The binder covers a surface of a NusG-like N-terminal domain-containing protein from Eubacteriales where strands meet loops, and where aromatic and small nonpolar side chains lie among charged ones.

Target sequence: MENWYALRTVPGKEEAAAELLRQTVDPALWDVCSVLKKQKLFRADGKLILDTELMFPGFIFVKTDQMGELAEVLERSREYPQPVGGKECPVRIEEEDLHFLQQVCGKRLDVPMGLSEVEADDEGNLIRVGGILKPYSGQIVRKRLRKRYVLAEVGLFGRQETILFGIRLPGDQIWQNDTKIQQQTFSRQ

Starting binder, 67 residues: MVSAYASFIRLAMRQAAEAGVNSPAARDYLRSDYERFRRLASDPDLSEEDRQLAAETAREILDFLNS

Predicted structure:
Amino acid sequence: MENWYALRTVPGKEEAAAELLRQTVDPALWDVCSVLKKQKLFRADGKLILDTELMFPGFIFVKTDQMGELAEVLERSREYPQPVGGKECPVRIEEEDLHFLQQVCGKRLDVPMGLSEVEADDEGNLIRVGGILKPYSGQIVRKRLRKRYVLAEVGLFGRQETILFGIRLPGDQIWQNDTKIQQQTFSRQ
Amino acid sequence: MVSAYASFIRLAMRQAAEAGVNSPAARDYLRSDYERFRRLASDPDLSEEDRQLAAETAREILDFLNS
Repeated sequence: MENWYALRTVPGKEEAAAELLRQTVDPALWDVCSVLKKQKLFRADGKLILDTELMFPGFIFVKTDQMGELAEVLERSREYPQPVGGKECPVRIEEEDLHFLQQVCGKRLDVPMGLSEVEADDEGNLIRVGGILKPYSGQIVRKRLRKRYVLAEVGLFGRQETILFGIRLPGDQIWQNDTKIQQQTFSRQ
Repeated sequence: MVSAYASFIRLAMRQAAEAGVNSPAARDYLRSDYERFRRLASDPDLSEEDRQLAAETAREILDFLNS
């Protein structure tokens, strides 16, 4: 039903490419242009720092019912991202994959995939798994709790992809841009 | 990075086959991707796992072009 396509960019220039498209391509040719992102925590100076990473480096995504006309316009300049699969058969994101992406990044694919709440015992066994990770709790293949992430297998793009899910534990105090972030309380049950 | 690129190009090849797209321009596009994966397969800055996936993907593209 919804038509989303993957566009290839130069790695490291995904936001610039998306912004160029949004500012210079006739808006009648596209509905949404998004860069898929995920949140993760890392430690620095004794603090847990919120970071946002690209989910698919080198790629951006466009929603359009006019991909043919859009591809013709994008072809006019090498500065534009080009559809994976080329102009004649731009690769379309399939329904089950789009469903996953929209569950974790919102309907417009423009909200970073959030941290999942996880509670563990003193031995590192998971007691409770919440948030977007919950449906995949039986598919976790690696836990790095001190580093605040897990790896889980997700059926995506015709294969099993190992996806990094950022997590938070009860009582975590999280900082962003050198300020402590007030977030909803996550506590033990 | 290589995993997502490989996944998208495999999907693109499947969709092209289903649509019957086989023009010289479409083949030139895939040949360009083949060359990119060949370069990635030899990139010393990538993990061995990523280099192996790139080499496997390059072979898949070549097989598709020769089918």

All structures and outcomes here are computed predictions, with no experimental check. Each round makes its swaps in the incumbent, the best design so far.

## Round 1: Y5H and R36Q

Compared with the starting design, do Y5H and R36Q improve predicted binding?

Result: No, it is on a par, so the start remains the incumbent. In helix 1, histidine packs on target R8 and F59 as tyrosine does. In helix 2, glutamine replaces a like-charge encounter with target R8 by a hydrogen bond. That looks favorable, but contacts elsewhere both come and go, and no net gain emerges.

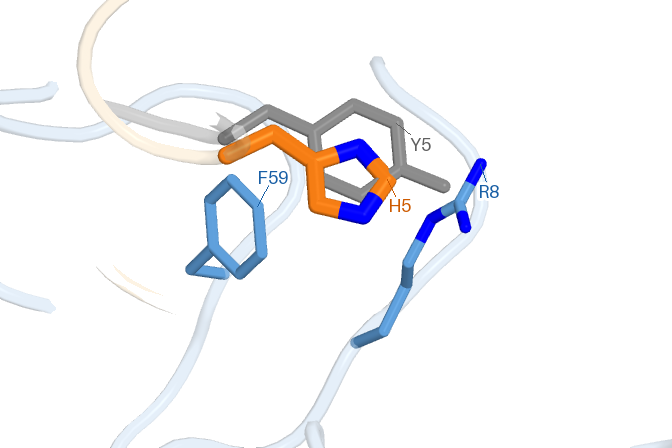
Y5H beside target R8 and F59, with the old side chain gray, the new one orange and target residues blue. Throughout, dashed lines are the polar contacts of just the one model drawn; some don't hold up in repeat predictions, and the text doesn't count them.

## Round 2: F8E and A12V

Is the variant with F8E and A12V predicted to bind better, worse or the same?

Result: Far worse. In the incumbent's first helix, F8 nestles against target A6, F59, F61 and F157, and A12 against target V91. The variant cannot be placed on the target with confidence, so its contacts are unknown. Burying a charged glutamate among nonpolar rings is a likely cost, though the valine may contribute.

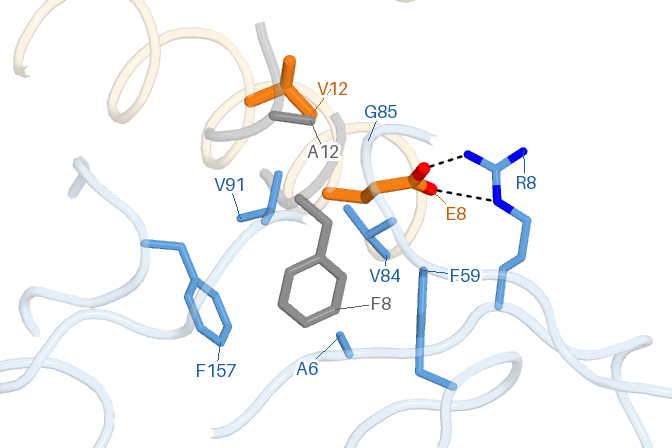
F8E and A12V with target A6, F59, V91 and F157.

## Round 3: M1S and A4I

How does the variant with M1S and A4I rank against the incumbent in predicted binding?

Result: Above it, and both swaps are carried forward. At the binder's tip, serine only grazes target P57, on which methionine packs. In helix 1, however, isoleucine reaches beyond alanine's partner, target F56, to F59, F157 and E161. Binder S7 also gains a hydrogen bond to target R159. Fuller packing against the aromatic rings plausibly explains the gain, although neither swap is tested alone.

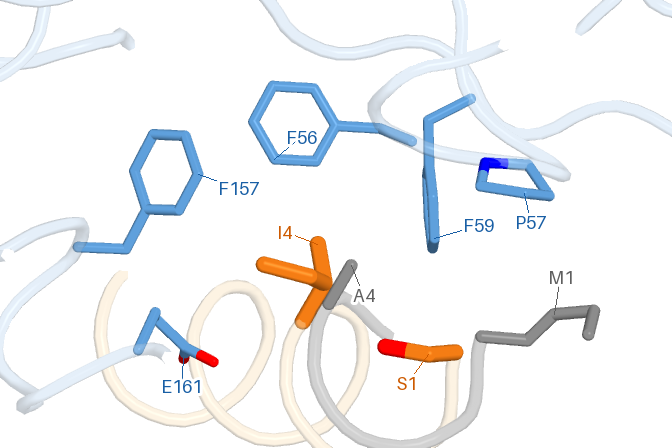
A4I and M1S with target F56, P57, F59, F157 and E161.

## Round 4: R14Y and V21A

Are R14Y and V21A predicted to let the binder engage the target more strongly?

Result: No, far less strongly. Tyrosine cannot reproduce the salt bridge from R14, in helix 1, to target E94. In the following loop, alanine loses valine's packing on target E88 and C89. Neither replacement keeps a steady contact, so either loss could matter.

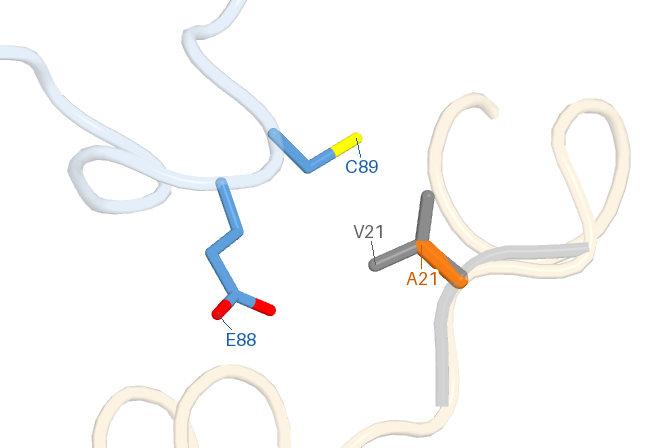
V21A near target E88 and C89.

## Round 5: F8Y and A26V

Is the variant with F8Y and A26V a predicted improvement?

Result: No, it is a large step backward. Tyrosine keeps phenylalanine's partners, but brings a hydroxyl into nonpolar surroundings where it may be poorly satisfied. In helix 2, valine only brushes target E88, on which alanine packs. Binder A12 and Q15 also lose packing on target V91, suggesting that added bulk at either site disturbs the fit.

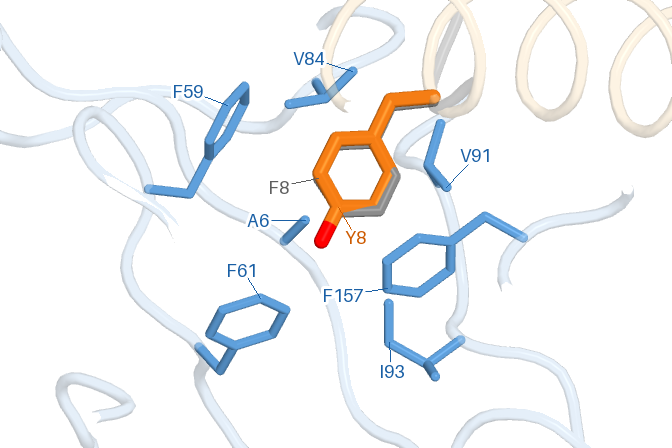
F8Y among target A6, F59, F61, V84 and F157.

## Round 6: A12M and S23T

Is predicted binding preserved with A12M and S23T?

Result: Yes, essentially preserved, and the incumbent stays. Flexible methionine keeps alanine's contact with target V91 and adds G85 and C89. In the binder's loop, threonine packs on and hydrogen-bonds to target E88, which serine only skims in this model. These gains may be offset as binder Q15 loses target V91 and binder V21 loses target C89.

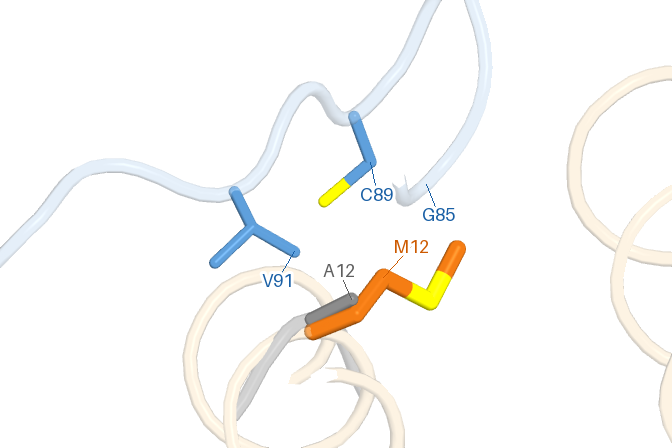
A12M with target G85, C89 and V91.

## Round 7: A12V and L53F

Do A12V and L53F improve predicted binding over the incumbent?

Result: No, it declines. Valine packs on target V84 instead of alanine's V91, and in helix 3 phenylalanine loosens leucine's contact with target R159. The hydrogen bonds from binder S3 and S7 to target E161 and R159, respectively, also disappear. Valine branches close to the backbone and may fit this spot poorly, but the phenylalanine could equally be responsible.

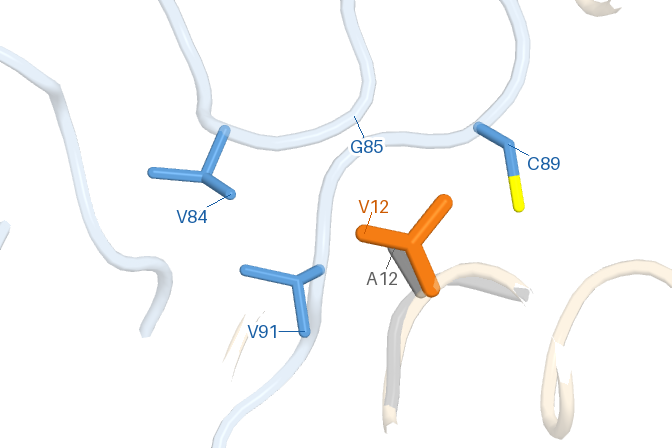
A12V with target V84, G85, C89 and V91.

## Round 8: V21W and R36W

With V21W and R36W, is predicted binding better, worse or the same?

Result: Worse. The loop tryptophan keeps valine's contact with target E88 but loses C89. The other tryptophan still packs on target R8, now without charge repulsion, while binder Q15 loses target V91. With alanine and tryptophan both appearing in weaker designs, position 21 may suit a medium-sized side chain.

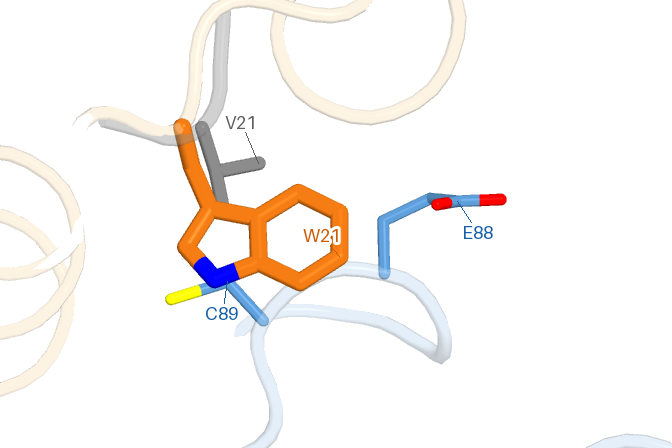
V21W beside target E88 and C89.

## Round 9: L11K and A25H

Where do L11K and A25H place the binder in predicted binding?

Result: Below the incumbent. In helix 1, lysine keeps leucine's packing on target V91 and E94 and adds a salt bridge to E94. In helix 2, histidine trades alanine's contact with target E88 for packing on K87 and a hydrogen bond to E75. Yet binder A12 and Q15 lose target V91, and Q15 its packing on R92. The new polar links apparently do not repay that loss.

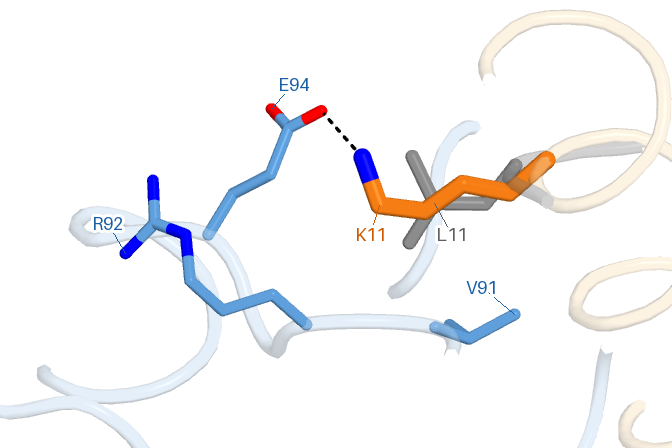
L11K with target V91, R92 and E94.

## Round 10: I9V and Q15M

Should I9V and Q15M make the modelled binder engage more strongly?

Result: No, less strongly. Both sit in helix 1, where valine, like isoleucine, hardly reaches target V84. Methionine packs on target C89 and V91 but lacks the amide with which glutamine hydrogen-bonds to the backbone of target R92. That bond may help position the helix, since binder L11 and A12 also lose target E94 and V91, respectively.

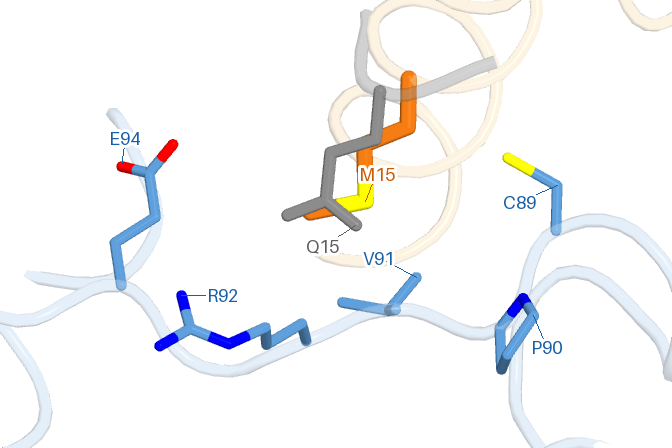
Q15M with target C89, V91 and R92.

## Round 11: Y5W and F8L

Do Y5W and F8L make a predicted improvement on the incumbent?

Result: Yes, an improvement, and this design becomes the incumbent. Tryptophan offers a broader ring to tyrosine's partners, target R8 and F59. Leucine keeps target A6, F59 and F157 but gives up phenylalanine's contacts with F61 and V84. Binder R36 also no longer sits near the like charge of target R8. A smaller, still nonpolar residue at 8 may seat better beside a larger ring at 5, though their contributions cannot be separated.

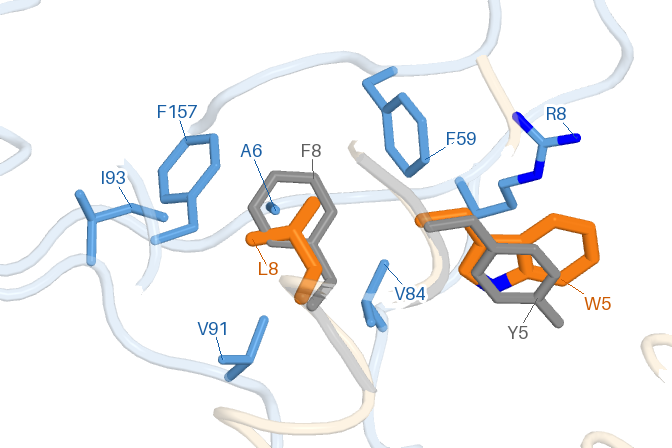
F8L and Y5W with target A6, R8, F59, V84 and F157.

## Round 12: Q15A and Y29N

Does predicted binding hold up with Q15A and Y29N?

Result: No, it is greatly reduced. Alanine loses glutamine's packing on target V91 and R92, along with the backbone hydrogen bond. In helix 2, asparagine merely grazes target G86, whereas tyrosine lies across G85 and G86 and hydrogen-bonds to the G85 backbone. Binder R14's salt bridge to target E94 goes too. The shorter side chains probably leave this target loop poorly held.

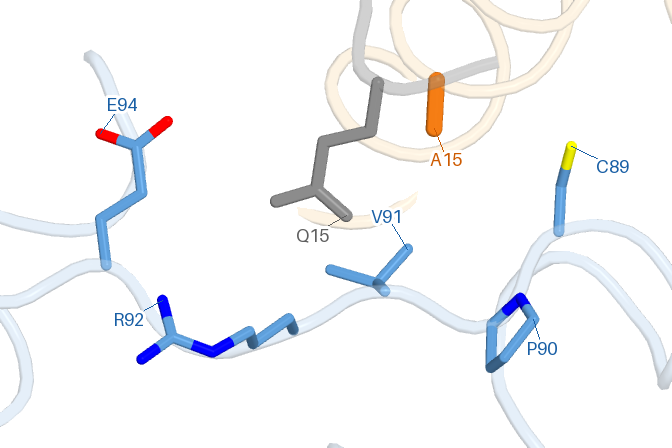
Q15A with target C89, V91, R92 and E94.

## Round 13: A12L and S23A

Compared with the incumbent, is predicted binding improved by A12L and S23A?

Result: No, it falls. Leucine keeps target V91 and adds G85, but binder Q15 loses its packing on target V91 and R92. Alanine at 23 has no hydroxyl, so serine's hydrogen bond to target E88 vanishes. Since methionine at 12 is tolerated alongside threonine at 23, the missing hydroxyl or leucine's branched shape seems a likelier cause than size alone.

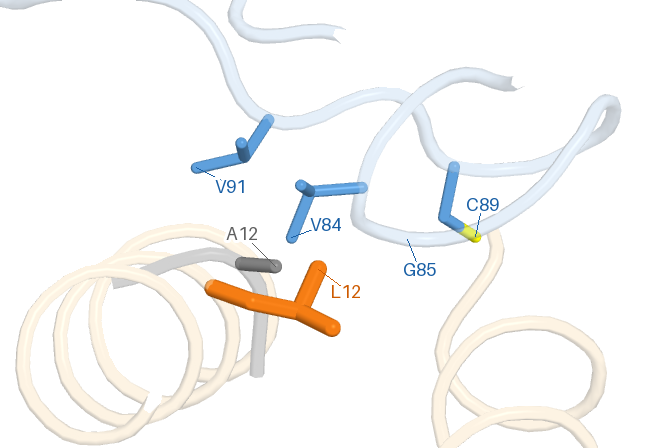
A12L with target V84, G85, C89 and V91.

## Round 14: S7G and I9M

Do S7G and I9M leave predicted binding better, worse or the same?

Result: About the same, so neither is kept. In helix 1, glycine gives up serine's hydrogen bonds to target R159 and E161, and its close packing on F157. Methionine, like isoleucine, only skims target V84 and G85. Binder S3 and L53 pick up contacts with target R159, which may compensate.

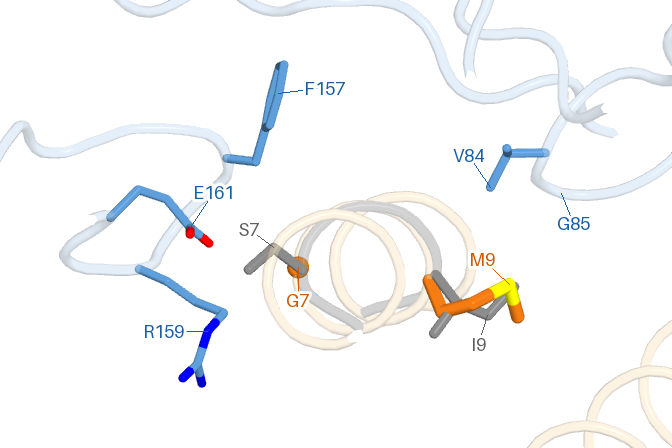
S7G and I9M with target V84, G85, F157, R159 and E161.

## Round 15: A25K and R36E

How does predicted binding rank with A25K and R36E?

Result: Level with the incumbent, which stays. Alanine at 25 only brushes target E88, and lysine instead comes near the like charge of target K87. At 36, neither arginine nor glutamate makes a steady contact. These helix 2 positions seem peripheral enough to tolerate the altered charges.

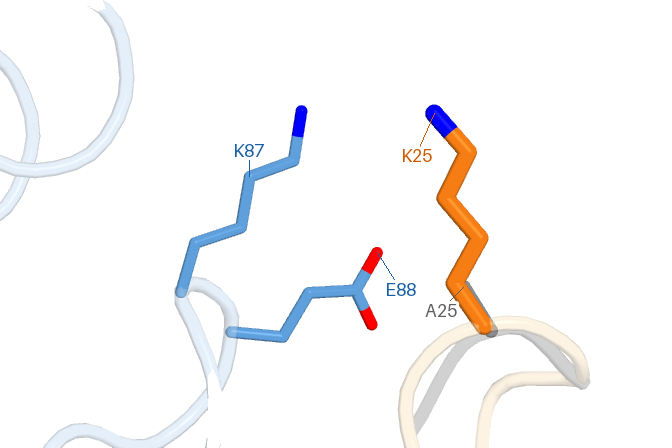
A25K near target K87 and E88.

## Round 16: I9F and A26G

Are I9F and A26G expected to strengthen the binder's hold?

Result: No, they weaken it greatly. Position 9 still only grazes target V84, and position 26 target E88, while binder Q15 loses target V91. The contacts explain little of so large a drop. Glycine may destabilize helix 2, or phenylalanine may crowd the binder's own packing.

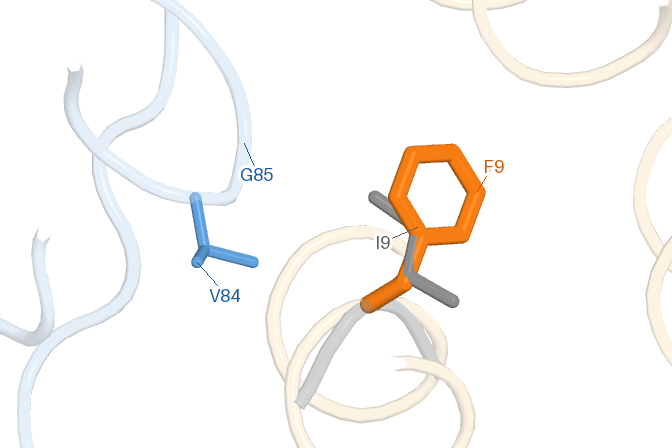
I9F near target V84 and G85.

## What the target wants

The best design comes from round 11 and carries M1S, A4I, Y5W and F8L. It is predicted to bind better than the start, with a confidently modelled interface.

Final binder: SVSIWASLIRLAMRQAAEAGVNSPAARDYLRSDYERFRRLASDPDLSEEDRQLAAETAREILDFLNS

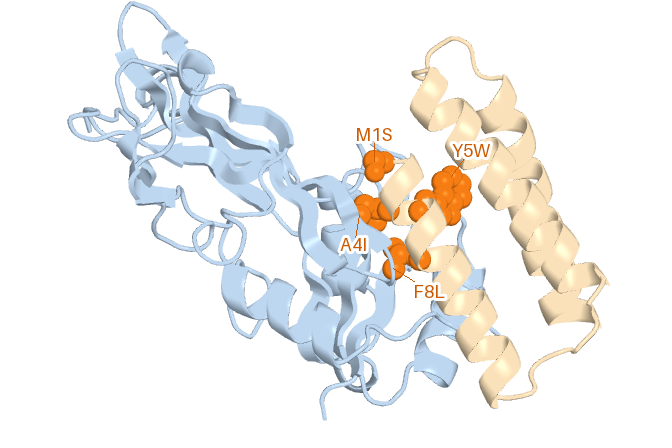
The final complex, with the target pale blue, the binder pale orange and side chains that differ from the start as orange spheres.

The predictions favor a first helix that presents I4, W5 and L8 to the target's aromatic patch of F56, F59 and F157, with the tryptophan also against target R8. That means a substantial nonpolar side chain at 4, a broad ring at 5 and a compact nonpolar one at 8. Binder S3 and S7 supply nearby hydrogen bonds, though S7 appears dispensable.

Along the target's loop, they favor L11 and a small A12 against target V91, a positive R14 beside target E94, and the Q15 amide reaching the backbone of target R92. A medium-sized V21 and a hydroxyl at 23 suit target E88, while the Y29 ring covers target G85 and G86. Binder positions 25 and 36 allow some variation.

Because swaps come in pairs, the cautions are inferences. The predictions disfavor charge or a hydroxyl at 8, branched residues at 12, a ring at 9, replacing A26, and stripping the polar contacts at 14, 15, 23 or 29. They reward added contacts only when the overall fit survives.